# A nanobody against a bacterial RNA-binding protein

Our target is an RNA-binding protein from a Betaproteobacteria bacterium.

Target sequence: MIKLDLAHLSREDLENAVMERCSQFGSVSQVVIVQDSANYTFALAAVEMSTAAEKMAVLRNLGDSLVDDTVVIRIEQQ

Starting nanobody, numbered sequentially: DVQLVESGGGLVQPGGSLRLSCAASESIAGFKIMAWYRQGPGEQRELVAVIISDGVAFYADSVKGRFTISRDNAKNMVYLLMSNLRPEDTAVYYCNRRRYAPWGQGTQVTVSS

In silico complex, binder last:
């Protein structure tokens, strides 16, 4: 889980912040913010790492869940 | 790096439908996340739809219920089926799998009465 300023950060800013946090565990192939904005104070980031070992490290340290074997990180409003 | 080429855009009337295609230069089976983006005149590029592997899809609120993303790993294709099109869907549409990879030329969709 990551806390960010969802009210003021753009999608690109959120992706950059998630990218930076995940890069501590390896090479990040893709980050996409998937947000249900209507009724929530949080967002979700789908993250793809270059290797399975890196993926598991991200899941263990930052991850919220696996969706179709892809790490999803919950972003909460700071 | 993989090359992605968008096609299938055009001029349609409001309420019309289009299917966009994204052809990859090599296998996409190893790419978990594929996405469609769009950029309207004078606007920032925005996410439209994401597909994770060949199962789970996410959509921007503005297109939910009207657009469907899909992929065909055997053909190295990603698709965006757009229905009930509106003038505000007018944009250049791009597919992408890697955040820092160069964007393609995109495909223009124009919805106008």
């Amino acid at each position: 889980m990551i806390k960010l300023d969802l009210a003021h950060l753009s999608r690109e800013d959120l992706e950059n912040a998630v990218m930076e946090r995940c890069s501590q565990f390896g090479s990040v192939s893709q980050v996409v913010i998937v947000q249900d904005s209507a009724n929530y104070t949080f967002a979700l980031a789908a993250v793809e790492m270059s290797t399975a070992a890196e993926k598991m490290a991200v899941l263990r340290n930052l991850g919220d869940s696996l969706v179709d074997d892809t790490v999803v990180i919950r972003i909460e409003q700071q | 790096d993989v090359q992605l080429v968008e096609s299938g855009g055009g001029l349609v009337q409001p309420g019309g439908s289009l299917r966009l295609s994204c052809a990859a230069s090599e296998s996409i089976a190893g790419f978990k996340i594929m996405a469609w983006y769009r950029q309207g005149p004078g606007e920032q590029r925005e996410l439209v739809a994401v597909i994770i592997s060949d199962g789970v899809a996410f959509y921007a609120d503005s297109v939910k219920g009207r657009f469907t993303i899909s992929r065909d790993n055997a053909k190295n294709m990603v698709y965006l089926l757009m229905s009930n099109l509106r003038p505000e869907d007018t944009a250049v549409y791009y597919c992408n799998r890697r955040r820092y990879a160069p964007w393609g030329q995109g495909t223009q969709v124009t919805v106008s009465s």

Every structure and binding change here is computed by a model, not measured.

## CDR2 and its neighbours

We begin with isoleucine 52 to leucine, at a binder position that rests against target Thr70. The prediction against the starting design: far better. Leu52 also reaches target Val67 and Asp68, and binder Ser53 and Asp54 gain backbone hydrogen bonds with Asp68. Moving the side chain's branch outward probably lets the loop settle closer. This becomes the working design.

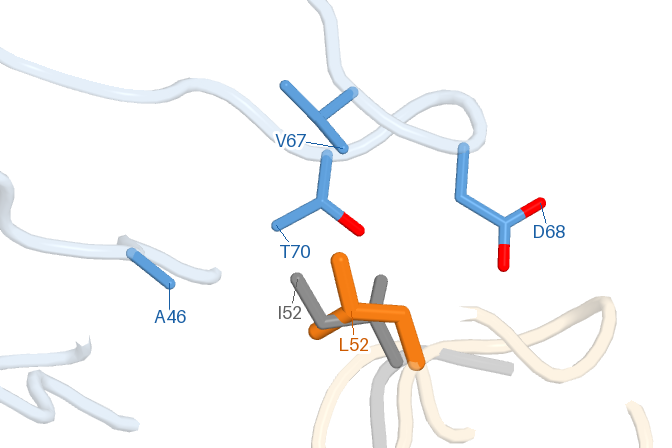
Isoleucine 52 (old, gray) to leucine (new, orange), with target Val67, Asp68 and Thr70 in blue. Throughout, dashed lines are the polar contacts of just the one model drawn; the description keeps to bonds found in a majority of the models.

Next come glycine 30 to serine, leucine 52 to tyrosine and arginine 97 to lysine. Gly30 grazes target Glu48, Leu52 fills the spot we just saw, and Arg97 forms a salt bridge with Glu48. The effect on binding: probable severe impairment. The model finds no reliable docking. Tyrosine may be too bulky, but we cannot separate the mutations.

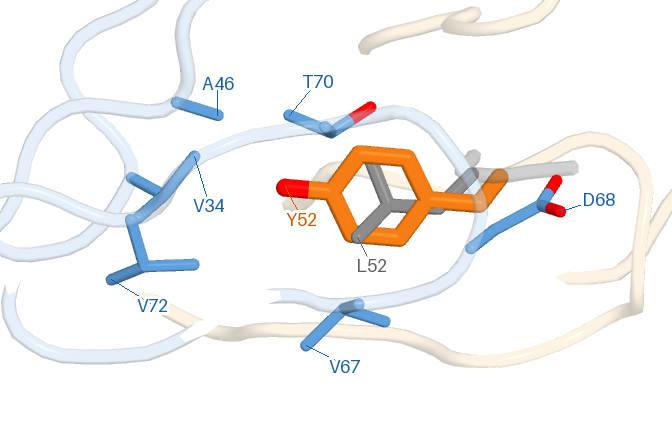
Leucine 52 to tyrosine, near target Val67, Asp68 and Thr70.

## The target's strands

Now try isoleucine 33 to threonine. Ile33 lies across target Gln30, Ala46, Val47, Glu48 and Thr70, with a backbone hydrogen bond to Glu48. Judged against the working design, predicted binding is greatly diminished. No convincing complex emerges. Threonine keeps the branching but is smaller and polar, so this patch probably needs the larger hydrophobic surface.

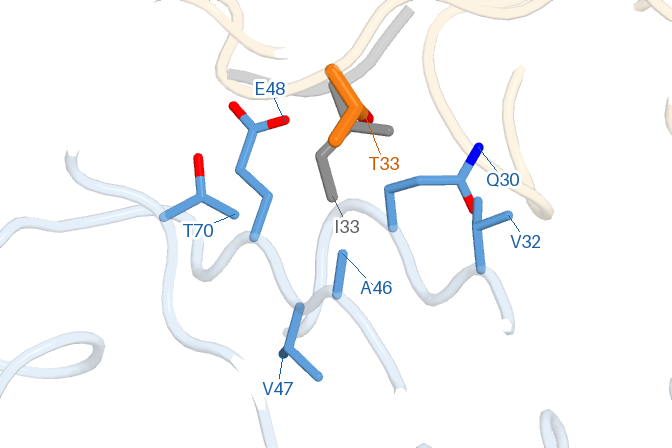
Isoleucine 33 to threonine, overlaid on the earlier pose beside target Ala46, Val47 and Glu48.

Arginine 97 to aspartate reverses the charge of the residue paired with target Glu48. It yields a binder expected to grip far less firmly than the working design. Its placement becomes uncertain, plausibly because two acids now repel each other.

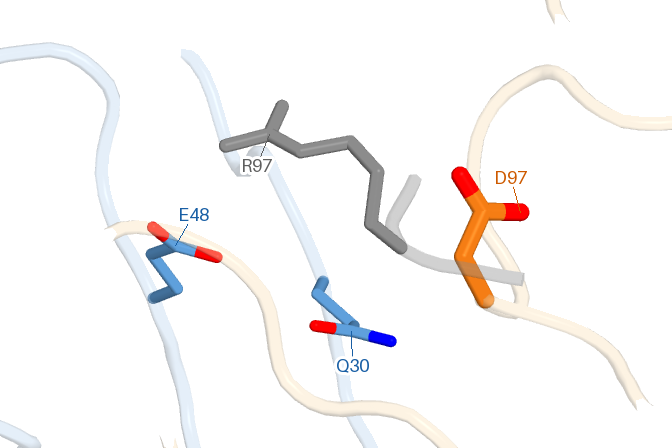
Arginine 97 to aspartate, with target Gln30 and Glu48.

## CDR3 and the target's helix

Tyrosine 100 to asparagine replaces a ring that leans on target Met19. If I had to sum up the prediction in a word, it would be neutral. Asn100 makes no lasting contact, so the ring seems to contribute little in this pose. The working design keeps tyrosine.

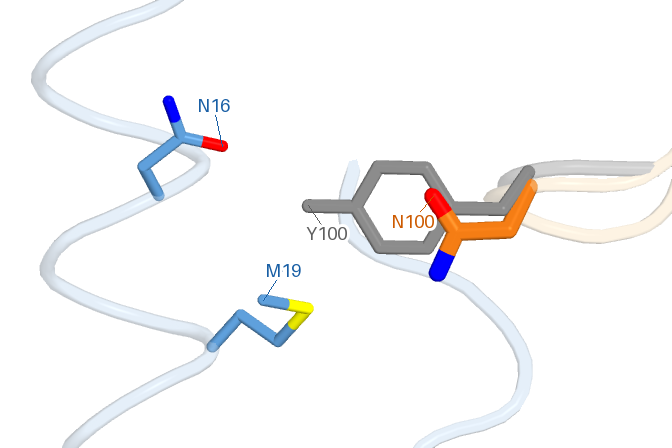
Tyrosine 100 to asparagine, near target Asn16 and Met19.

The next trial combines valine 56 to arginine, arginine 98 to leucine and arginine 99 to histidine. Val56 touches target Asp68, and Arg98 skims Ser29 and Gln30. Arg99 pairs with target Glu15, hydrogen-bonds to Asn16 and the Ser29 backbone, and lies against Met19 and Gln30. Relative to the working design, the modelled association weakens sharply. No dependable pose remains. Losing Arg99's reach and charge is a plausible cause, though it is never tested alone.

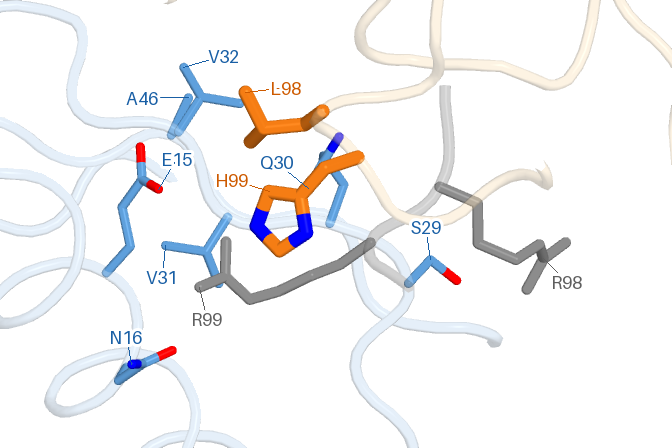
Arginine 99 to histidine and arginine 98 to leucine, overlaid on the earlier pose near target Glu15, Asn16 and Gln30.

## Around target Glu48 and Val34

Consider lysine 32 to isoleucine, phenylalanine 58 to leucine and arginine 97 to glutamine. Lys32 makes a backbone hydrogen bond to target Glu48 and a salt bridge with Asp69, but sits near the target's like-charged Lys55. Phe58 covers target Val34, and Arg97 pairs with Glu48. The prediction against the working design: far worse. The model cannot settle on a complex. Removing positive charge while shrinking a hydrophobic contact may be too much at once.

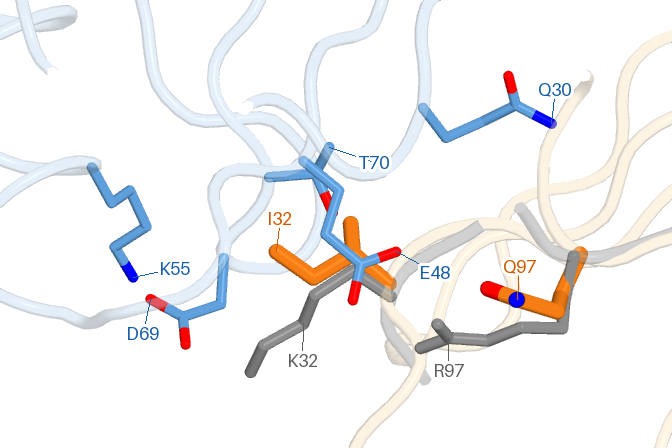
Lysine 32 to isoleucine and arginine 97 to glutamine, overlaid on the earlier pose by target Glu48, Lys55 and Asp69.

Now take glycine 30 to alanine, leucine 52 to alanine and arginine 97 to asparagine. The old residues respectively brush target Glu48, nestle among Val67, Asp68 and Thr70, and bridge to Glu48. For binding, this is a probable major impairment. The docking is unresolved. Alanine could leave a gap at 52, although the other mutations may contribute.

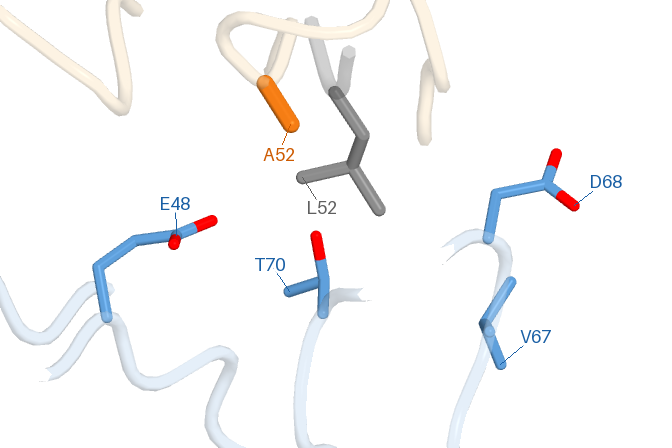
Leucine 52 to alanine, facing target Val67, Asp68 and Thr70.

Arginine 97 to histidine alters that salt-bridge partner of target Glu48 on its own. Judged against the working design, it confers essentially no change in predicted binding. His97 only grazes target Gln30 and Glu48, and binder Ile33 loses its backbone hydrogen bond. So the bridge appears dispensable here, and aspartate's problem was more likely its negative charge. Arginine stays.

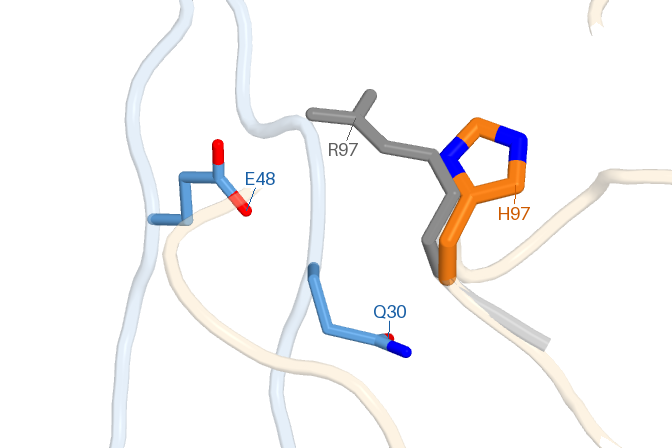
Arginine 97 to histidine, beside target Gln30 and Glu48.

Next are isoleucine 33 to proline, leucine 52 to tyrosine and arginine 99 to serine. These residues contact the target's strands around Ala46, its Val67 to Thr70 stretch, and its helix at Glu15 and Asn16, respectively. The resulting binder is predicted to hold far less firmly than the working design. It has no trustworthy pose. Proline removes a backbone hydrogen-bond donor, tyrosine adds bulk and serine gives up reach, and any of these could matter.

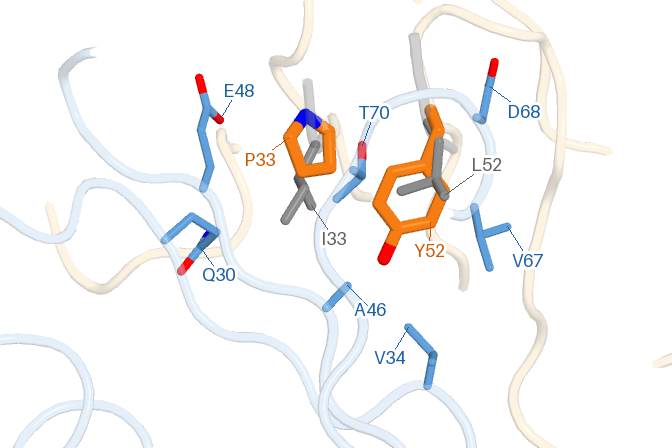
Isoleucine 33 to proline and leucine 52 to tyrosine, overlaid on the earlier pose near target Ala46, Glu48 and Thr70.

Valine 50 to threonine puts a hydroxyl on a side chain touching target Val34. In a word, the prediction is neutral. Thr50 contacts target Val32 as well as Val34, while binder Ile33 loses its backbone bond to Glu48. Matching valine's shape may be enough here. We keep valine.

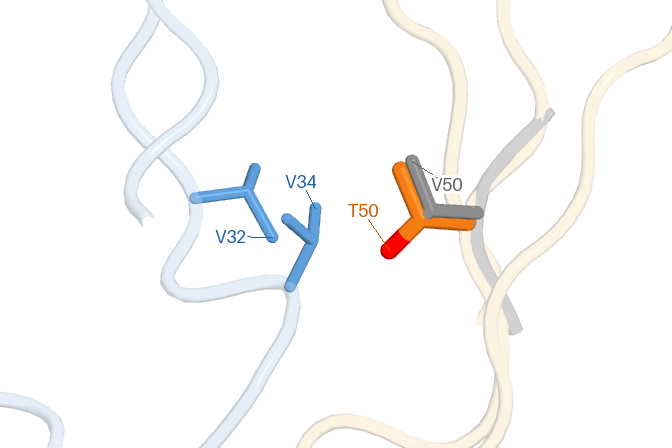
Valine 50 to threonine, against target Val32 and Val34.

## The target's Asp68 loop

This trial makes glycine 55 to arginine, valine 56 to glutamate and arginine 97 to lysine. Gly55 has a backbone hydrogen bond to target Asp68, Val56 lies against Asp68, and Arg97 pairs with Glu48. Relative to the working design, the computed association is much weaker. Arg55 retains its bond and Glu56 touches target Val67 and Asp68, but Lys97 loses the bridge, and binder Ser53 and Asp54 lose contacts with Asp68. Crowding another acid against Asp68 may be part of the cost.

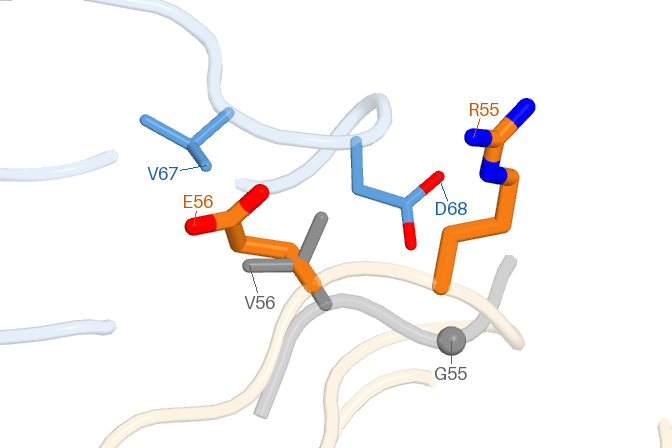
Valine 56 to glutamate and glycine 55 to arginine, around target Val67 and Asp68.

Then we have lysine 32 to glycine, aspartate 54 to leucine and valine 56 to threonine. Lys32 engages target Glu48 and Asp69 while sitting near Lys55. Asp54 makes a backbone bond to target Asp68 despite their matching charges, and Val56 touches Asp68 too. The prediction against the working design: better. Gly32 keeps the backbone bond to Glu48, Leu54 keeps its Asp68 contacts, and Thr56 touches Val67 and hydrogen-bonds to Asp68. Relieving repulsion and adding a hydroxyl probably outweigh losing the Asp69 bridge and binder Ser53's backbone bond. All three mutations enter the working design.

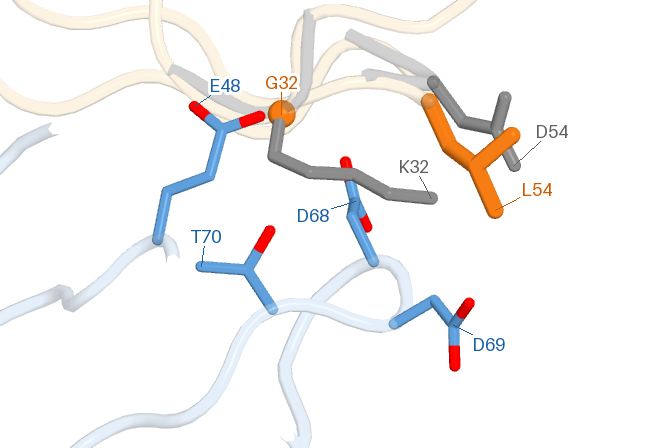
Lysine 32 to glycine and aspartate 54 to leucine, with target Glu48, Asp68 and Asp69.

## Target Gln30 and the surrounding surface

Take phenylalanine 31 to isoleucine, arginine 98 to glycine and alanine 101 to serine. Phe31 brushes target Glu48, Arg98 skims Ser29 and Gln30, and Ala101 has no stable contact. The effect on binding: probable improvement. Ile31 and Gly98 touch the target only lightly, but Ser101 hydrogen-bonds to Gln30. Binder Arg97 now leans on Gln30, Arg99 bonds to the Glu12 backbone, and Ile33 shifts from Gln30 and Glu48 toward target Val32. Glycine may let CDR3 reseat, though the credit belongs to the set, which we carry forward.

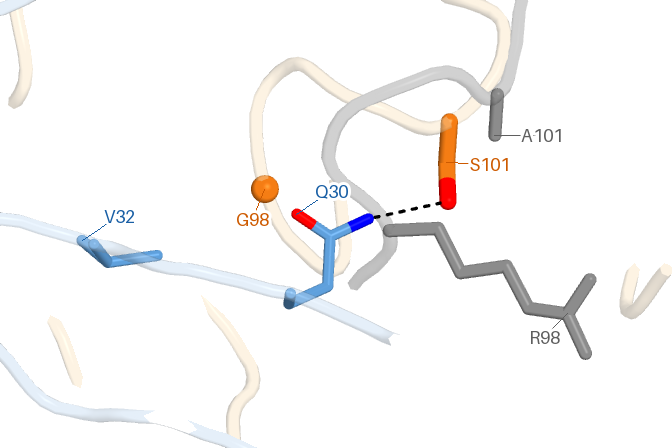
Arginine 98 to glycine and alanine 101 to serine near target Gln30 and Val32, with the old binder overlaid on the new pose.

Now come glycine 32 to lysine, leucine 52 to valine and serine 101 to phenylalanine. Gly32 bonds to target Glu48, Leu52 spans Val67, Asp68 and Thr70, and Ser101 bonds to Gln30. Judged against the working design, predicted binding is greatly diminished. Lys32 regains the Asp69 bridge, but Val52 no longer reaches Val67, Phe101 loses the hydrogen bond, and binder Arg97 parts from Glu48. The restored bridge apparently cannot offset a poorer fit.

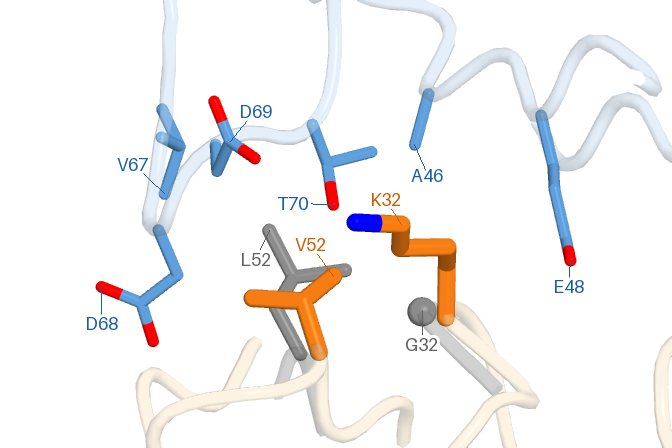
Leucine 52 to valine and glycine 32 to lysine, by target Glu48, Val67, Asp69 and Thr70.

Next, arginine 97 to lysine, tyrosine 100 to serine and serine 101 to tyrosine. Arg97 holds target Gln30 and Glu48, and Ser101 bonds to Gln30. Tyr100 by now lies against target Glu15, Met19 and Gln30, hydrogen-bonding to Glu15, Asn16 and Gln30. This yields a binder expected to grip less firmly than the working design. Lys97 has just a backbone bond to Gln30, and neither Ser100 nor Tyr101 makes steady contact. Tyr100 may matter more in this pose than it did earlier.

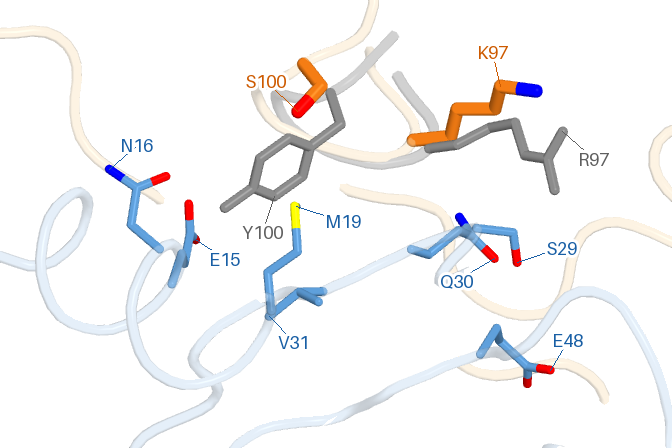
Tyrosine 100 to serine and arginine 97 to lysine, near target Glu15, Asn16, Gln30 and Glu48.

Consider isoleucine 33 to histidine, leucine 52 to phenylalanine and serine 101 to asparagine. Ile33 covers target Val32, Ala46, Val47 and Thr70, Leu52 spans Val67, Asp68 and Thr70, and Ser101 bonds to Gln30. My summary of the prediction: much worse. His33 gains hydrogen bonds to Glu48 but leaves Val47 and Thr70, Phe52 adds Ala46, and Asn101 disengages. Binder Arg99 and Tyr100 lose some helix contacts. The rings may disturb the seating, though the contacts alone do not explain so large a drop.

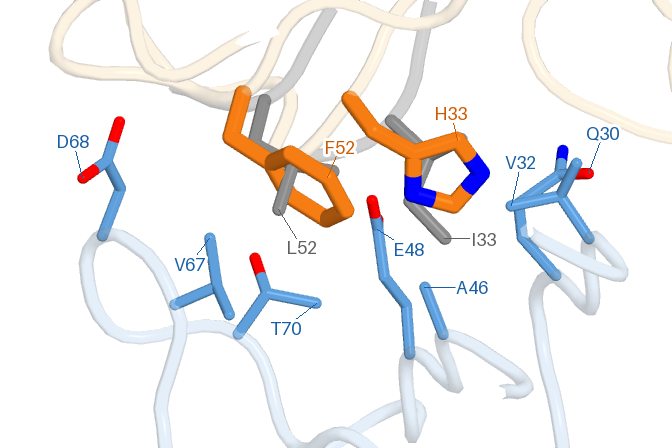
Isoleucine 33 to histidine and leucine 52 to phenylalanine, among target Val32, Ala46, Glu48 and Thr70.

## The whole interface

The best design carries Ile31, Gly32, Leu52, Leu54, Thr56, Gly98 and Ser101. It has a confidently modelled interface and is predicted to bind far better than the starting nanobody.

Final sequence: DVQLVESGGGLVQPGGSLRLSCAASESIAGIGIMAWYRQGPGEQRELVAVILSLGTAFYADSVKGRFTISRDNAKNMVYLLMSNLRPEDTAVYYCNRGRYSPWGQGTQVTVSS

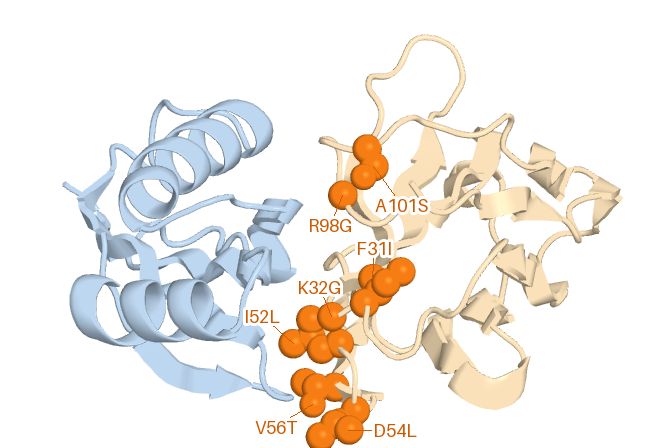
The final complex, with the target pale blue, the binder pale orange and the changed side chains as orange spheres.

So what does this target want? The predictions favor aliphatic side chains at the centre: binder Ile33 over target Val32, Ala46 and Val47, and Leu52 against Val67, Asp68 and Thr70. Single mutations support both choices. Binder Leu47, Val50 and Phe58 extend the cover over target Val32 and Val34, with threonine tolerated at 50.

Around that centre, the evidence comes mostly from combined mutations. The predictions favor meeting target Asp68 with backbone hydrogen bonds and neutral residues such as Leu54 and Thr56. They favor a long, positive Arg99 at target Glu12, Glu15 and Asn16, with Tyr100 alongside, a small hydroxyl at 101 for Gln30, and glycine at 32 and 98.

They argue against acids facing target Glu48 or Asp68 and against a small polar residue at 33, and every combination that shrinks or enlarges Leu52 fares poorly. Here, a snug fit without like-charge repulsion appears to count for more than the salt bridges to Glu48 or Asp69.